# Binder edits at the interface with a Leptospira DUF1273 family protein

The target is a DUF1273 family protein from Leptospira, possibly one domain of it.

Target sequence: MKELIIGITSSRDGFTEKQKEAFLSLLSQYEVVEVHHGDCVGVDEGIHQTLLDGKKETPKIIRIHIHPPTDLKQRAFCQKKYETKDVLVHSYAKEEYLKRNQAIVMATNELWAFPSGPEKQRSGTWATIRFARKTGKPVKLFWPDGRVE

Starting minibinder: MDLSRLAELFEQLPNLSGEERKELLKKILDELRRVVAEFEGENPGLAEVADIFLSQFQSAADGDDDDLETRFYQESFARNMMNFFRRHDKAQ

Folding the sequences together gives this model.
């Protein structure tokens, strides 16, 4: 059965209900998922909570890998904040923002990105997307209105 | 380019710990530097990506080998670097 190993990159603008629905719909196609996120407030935290709330058609096995940033202002501290039952959670050492995002891409097979708007040069999310594409990895974009491309 | 030596070394990585793993990582880094240099010569447009991979792997290899996080990074990075090199190695 299929296994999915993905990295998450996102803005801090929050996880819309339409993005959540699209994420869950695509995730339901896999028996085993491994999700890497950056432990930031916003979409990272939303993804984490969504994976822990796996009541129904969630994958049979969920593994969460946390790549925390050194900058505490944006850190959600998901592993401390939320109890884990039936979901394996693993946290990595803190890393500087750029290096941490590159590590997420390097550790996974595809990137699922949650941009808040169109591509721009001074966006950490878009820098991560550009890096992933340059490595040849598949990238899925989850727009705030729920469109996936 | 010839990726067989690097692939052989990477395949050994999960099987070793302690000093044997440290010695293997040194061999991997030497071979990786050779592979990256050759890759960049053949693929100058991807030199920045290859440099990032080398730098990230060096950082992971310098970590505490007894630490599970460090071991996971080393092994995940190895797999993804091999996939990257193979994707751009067109029997040249």
């Amino acid at each position: 059965m299929k296994e999915l190993i993905i990295g998450i990159t996102s803005s801090r603008d929050g996880f819309t209900e339409k993005q959540k629905e699209a994420f869950l719909s695509l995730l339901s196609q896999y028996e085993v998922v491994e999700v890497h996120h950056g432990d930031c407030v916003g979409v990272d935290e939303g993804i984490h909570q969504t994976l822990l709330d796996g009541k129904k058609e969630t994958p049979k096995i969920i593994r969460i890998h946390i790549h925390p940033p050194t900058d505490l202002k944006q850190r959600a501290f998901c592993q401390k904040k939320y109890e884990t039952k039936d979901v394996l959670v693993h946290s990595y050492a803190k890393e500087e923002y750029l290096k941490r995002n590159q590590a997420i891409v390097m550790a996974t097979n595809e990137l699922w990105a949650f941009p808040s708007g169109p591509e721009k040069q001074r966006s950490g999310t878009w820098a991560t997307i550009r890096f992933a594409r340059k490595t040849g990895k598949p990238v899925k974009l989850f727009w705030p209105d729920g469109r996936v491309e | 380019m010839d990726l067989s030596r690097l692939a052989e070394l990477f395949e050994q990585l999960p099987n070793l710990s302690g000093e044997e793993r440290k010695e293997l990582l040194k061999k991997i880094l030497d071979e990786l530097r050779r592979v990256v240099a050759e890759f960049e010569g053949e693929n100058p447009g991807l030199a920045e990506v290859a440099d990032i991979f080398l730098s990230q792997f060096q950082s992971a290899a310098d970590g505490d080998d007894d630490d599970l996080e460090t071991r996971f990074y080393q092994e995940s990075f190895a797999r993804n670097m091999m996939n990257f090199f193979r994707r751009h190695d067109k029997a040249q």

Every structure and effect on binding described here is a computed estimate, presumably reasonable but not measured.

## Helices 3 and 4 around target M106

The first variant, F77W, alters a residue in binder helix 4 that rests against target A103, M106 and A107. It is predicted to weaken binding greatly, and the starting design remains the running best. The complex cannot be modelled reliably, perhaps because an indole is too bulky for this spot on the target helix.

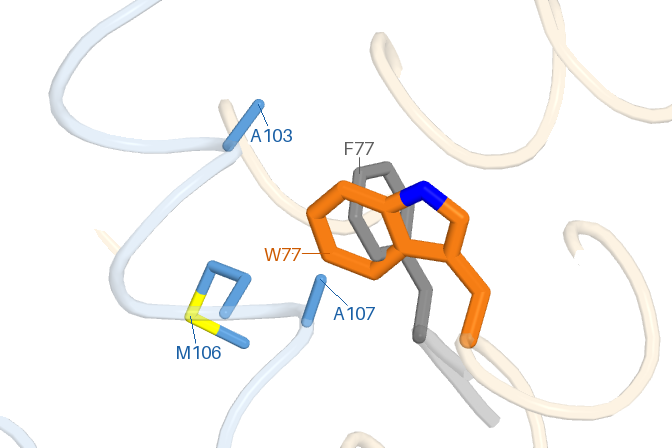
F77W beside target A103, M106 and A107, with the old side chain gray, the new one orange and target residues blue. Here and below, any dashes link polar atoms that lie close in one sampled model; the discussion ignores those that don't recur across predictions.

In helix 3, F53Y adds a hydroxyl to a ring lying against target M106 and T135. Predicted binding is far weaker, and the edit is dropped. No dependable pose emerges, but a hydroxyl buried here would plausibly lack both room and a partner.

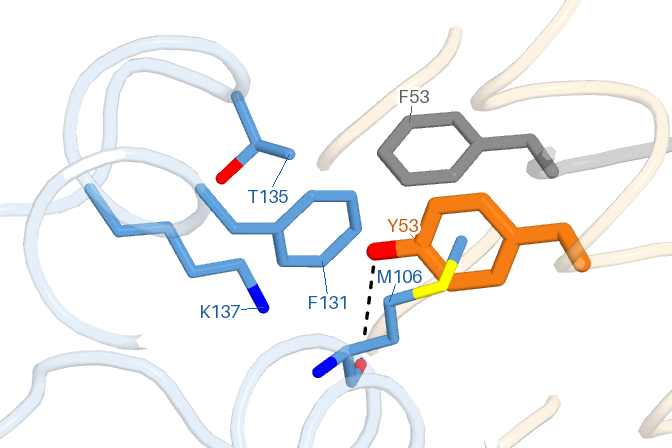
F53Y with target M106, F131, T135 and K137.

S59T, also in helix 3, replaces a serine hydrogen-bonded to target K99. The variant underperforms in silico and is set aside. Its placement is uncertain, so the cause is unclear, although threonine's branching suits a helix less well.

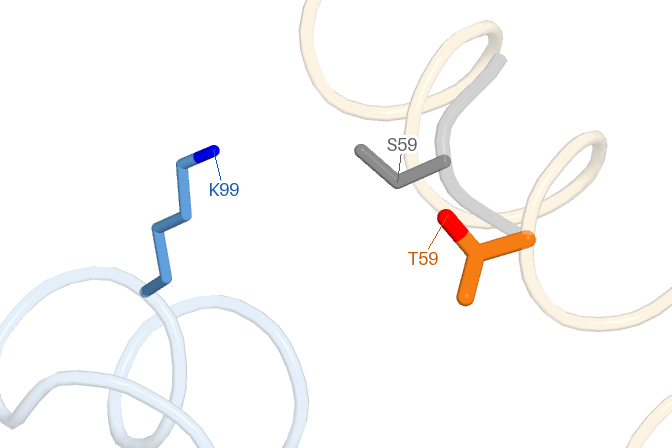
S59T with target K99.

I52V+Q56E changes two more helix 3 residues. Binder I52 touches target Q102 and F131, while binder Q56 contacts target K99 and M106 and hydrogen-bonds to Q102 and the K99 backbone. The pair is predicted to be strongly deleterious and is discarded. No trustworthy pose results. Glutamate lacks glutamine's hydrogen-bond donor and valine covers less surface, so either edit could be responsible.

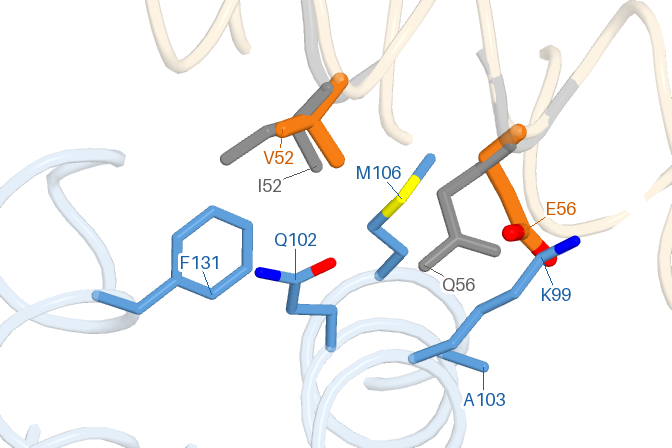
Q56E and I52V laid onto the earlier pose, with target K99, Q102, A103, M106 and F131.

## The margins of the interface

S76R lengthens a helix 4 residue that touches target A107. It is predicted to strengthen binding and enters the running best. The arginine keeps that contact, hydrogen-bonds to the A107 backbone and forms a salt bridge with E34 on a target strand. These polar links probably outweigh the lost contact between binder F72 and target H90.

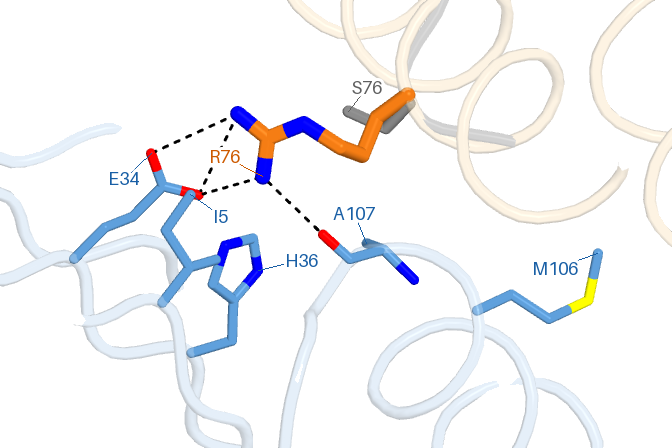
S76R with target I5, E34, H36, M106 and A107.

D62K reverses a charge in helix 3, at a residue with no persistent target contact. Predicted binding is weaker, so the aspartate stays. The lysine finds no partner either. Elsewhere, binder E69 and F72 leave target Y92 while other contacts form, and these shifts do not clearly explain the result.

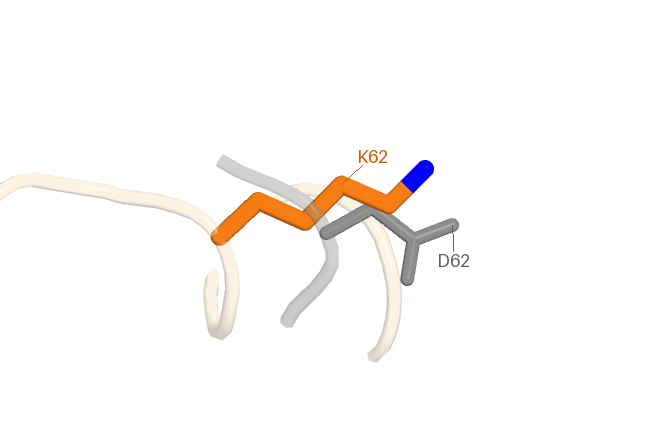
D62K, with no target residue near enough to draw.

V49T+I52L+Y73F+N80F spans both helices. Binder V49 lies against target K134, and binder I52 against target Q102 and F131. In the starting model, binder Y73 and N80 hydrogen-bond to target H67 and the M106 backbone, respectively. The variant underperforms badly in silico and is not retained. It cannot be placed with confidence. Phenylalanine can make neither hydrogen bond, but no single edit can be blamed.

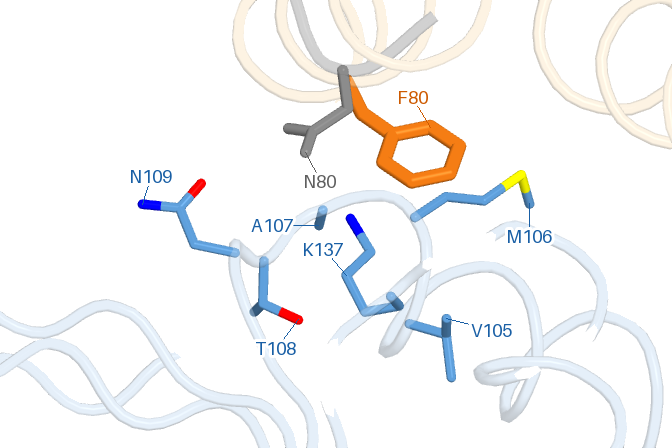
N80F with target V105, M106, A107, T108, N109 and K137.

E48D shortens an acidic residue in helix 3 that only grazes target K134. The edit is predicted to be beneficial and is carried forward. The aspartate forms a salt bridge with K134, which also gains a hydrogen bond to the backbone of binder G45 and a contact with binder L46. The shorter side chain seems to position its charge better.

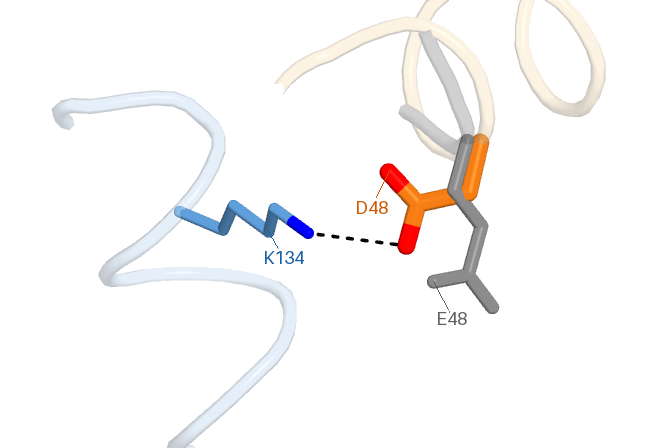
E48D with target K134.

In helix 4, E69M replaces a glutamate resting on target Y92. The variant outperforms the running best in silico and succeeds it. Methionine touches both target H90 and Y92, and a flexible, uncharged chain probably suits these rings better than a carboxylate does.

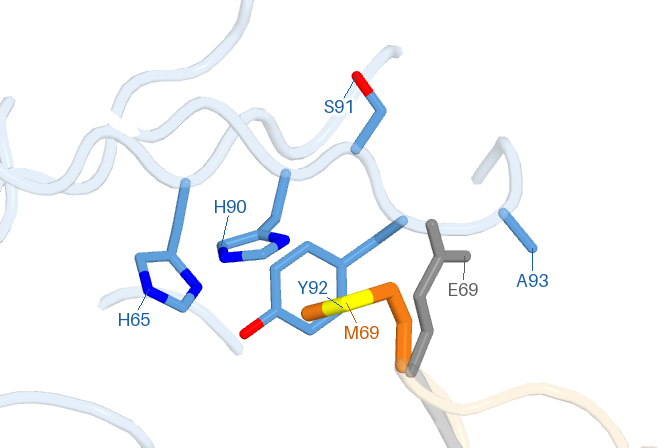
E69M with target H65, H90, S91, Y92 and A93.

## The central patch and its neighbours

I52L+Q56M+F77L+R79K alters three central binder residues and a peripheral one. I52 contacts target Q102 and F131, Q56 hydrogen-bonds to target K99 and Q102, F77 covers target A103, M106 and A107, and R79 brushes target I5. The combination is predicted to weaken binding and is dropped. The binder shifts, its M56 makes no hydrogen bonds, its L77 reaches only target A107, and its K79 has no stable partner. Binder L52 and M69 gain contacts, but the links from binder G45, L46 and D48 to target K134 disappear. The losses presumably dominate, though the edits cannot be separated.

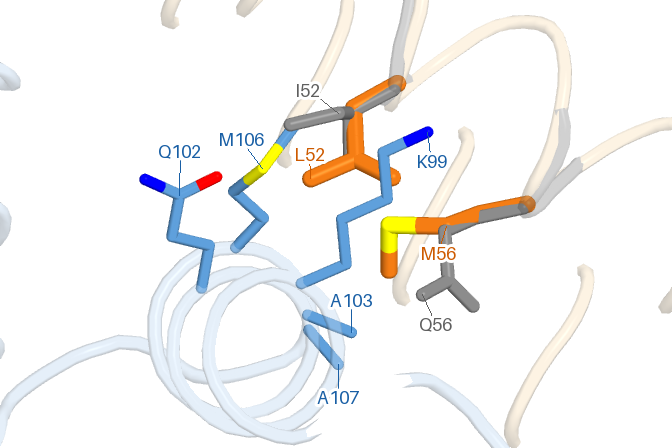
Q56M and I52L with target K99, Q102, A103, M106 and A107, the old binder laid onto the new pose.

Q56I changes only the glutamine bonded to target Q102 and the K99 backbone. Predicted binding is much weaker, and glutamine is kept. Isoleucine fits against target K99, Q102, A103 and M106 but makes neither hydrogen bond, and a new bond from binder S55 to target K99 does not compensate. The position appears to need a neutral amide, consistent with the earlier variants carrying glutamate or methionine here.

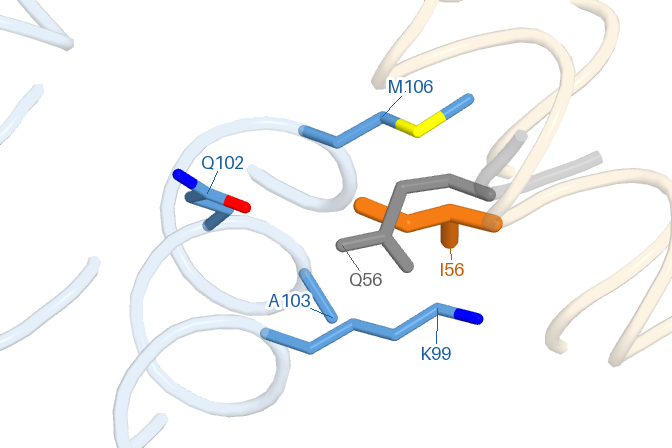
Q56I with target K99, Q102, A103 and M106.

M81K introduces a charge where helix 4 leans on target M106. It is predicted to be highly deleterious and is left behind. No reliable pose is found. Burying a charge against this nonpolar residue, near target K137, is the likely cost.

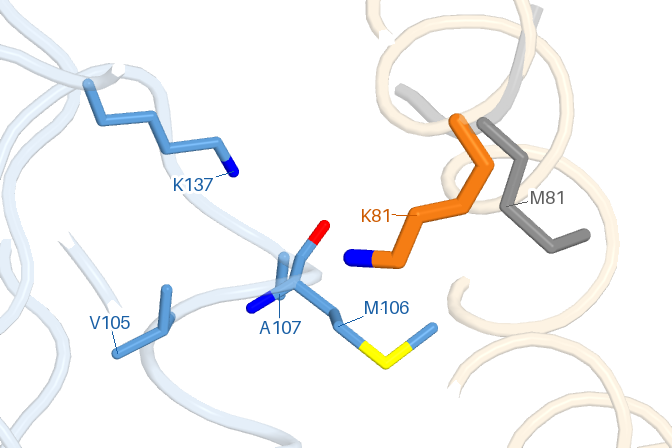
M81K laid onto the earlier pose, with target V105, M106, A107 and K137.

G63E+F77M edits a binder loop glycine with no lasting target contact, along with the phenylalanine over target A103, M106 and A107. Predicted binding is stronger, and both edits join the running best. Binder M77 preserves those contacts, while binder E63 lies against target Y92 and hydrogen-bonds to the A93 backbone. Binder D67 also bonds to target H90, although binder S59 and G45 lose their bonds to target K99 and K134. The newly engaged loop may explain the gain, but neither edit is tested alone.

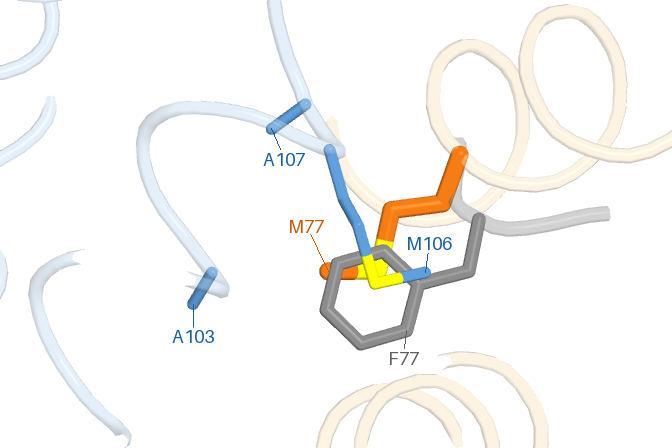
F77M with target A103, M106 and A107.

F53M replaces the ring against target M106 and T135. The edit is predicted to be neutral, so the running best keeps phenylalanine. Methionine reaches the same residues. Together with the tyrosine result, this suggests that the site needs nonpolar bulk, which need not be aromatic.

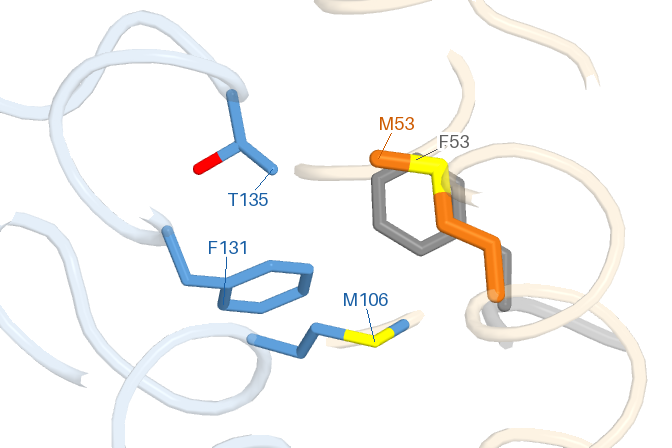
F53M with target M106, F131 and T135.

## The binder loop and its flanking helices

D67T+Y73W changes the loop aspartate bonded to target H90 and the helix 4 tyrosine against target H67, Y92 and A107. The variant is predicted to weaken binding sharply and is discarded. Binder T67 scarcely reaches target H90, binder W73 keeps the tyrosine's partners, and binder M77 loses target A103. The larger ring may crowd the interface, but its effect is not isolated.

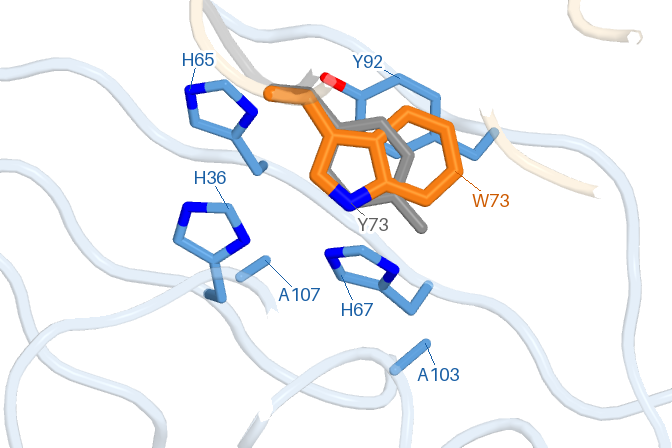
Y73W with target H36, H65, H67, Y92, A103 and A107.

D65P alters a loop residue that makes no consistent target contact. Predicted binding is essentially unchanged, and the edit is not adopted. Proline also stays clear of the target, and binder D67 packs less against target H90. The position probably contributes little directly.

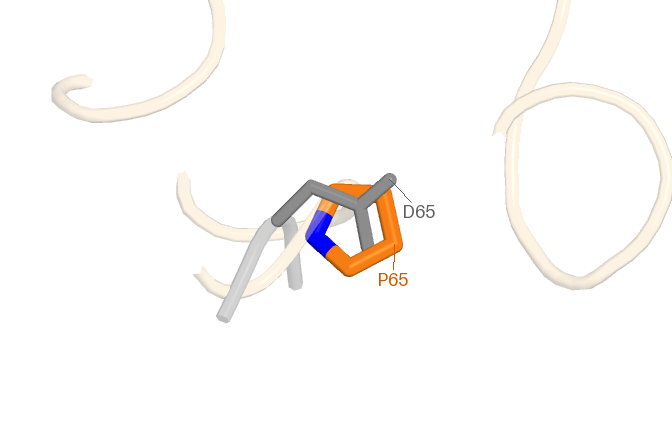
D65P, with no target residue within drawing range.

I52A+D67N+F72R+M81I edits binder residues that contact, respectively, target Q102 and F131, target H90, target R63, and target M106. The variant outperforms in silico and becomes the running best. Binder R72 forms salt bridges with target E3 and E34 despite the nearby positive R63, while binder R76 gives up its own bridge to E34. Binder A52 retains target F131, binder I81 retains target M106, and binder S59 now bonds to target E95. Binder N67 hardly meets target H90, so losing that bond alone is unlikely to explain the D67T+Y73W result. The new salt bridges are a plausible source of the gain, though credit belongs to the set.

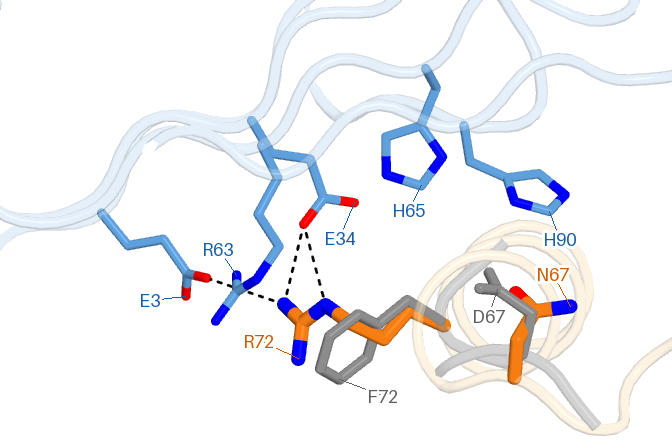
F72R and D67N with target E3, E34, R63, H65 and H90.

## What the target wants from a binder

The overall best design carries E48D+I52A+G63E+D67N+E69M+F72R+S76R+F77M+M81I. Its interface is modelled with confidence, and its predicted binding is far stronger than that of the starting design.

Best design: MDLSRLAELFEQLPNLSGEERKELLKKILDELRRVVAEFEGENPGLADVADAFLSQFQSAADEDDDNLMTRRYQERMARNIMNFFRRHDKAQ

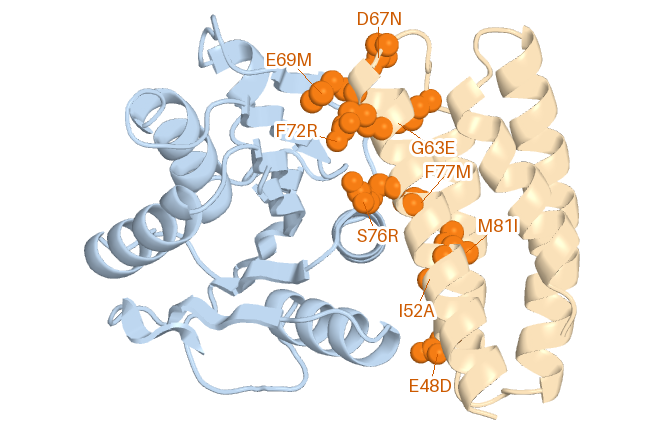
The whole final complex, with the target pale blue, the binder pale orange and side chains that differ from the start as orange spheres.

The predictions favor a nonpolar centre around target M106, with phenylalanine or methionine at binder positions 53 and 77 and methionine or isoleucine at 81. Beside it, binder Q56 supplies a hydrogen bond to the target K99 backbone. Binder Y73 against target H67 and Y92, and binder N80 bonded to the target backbone, also seem worth keeping, although both are changed only in combinations.

At the margins, the predictions favor aspartate at binder position 48 for target K134, methionine at 69 for target H90 and its neighbours, and arginine at 76, which can reach target A107 and E34. Arginine at 72 for target E3 and E34, and glutamate at 63 for target Y92 and A93, have support only from combined edits.

The predictions disfavor added bulk, a hydroxyl or a charge in the centre, as in F77W, F53Y and M81K, and the loss of the amide at binder position 56. S59T and D62K are also best avoided, for less evident reasons.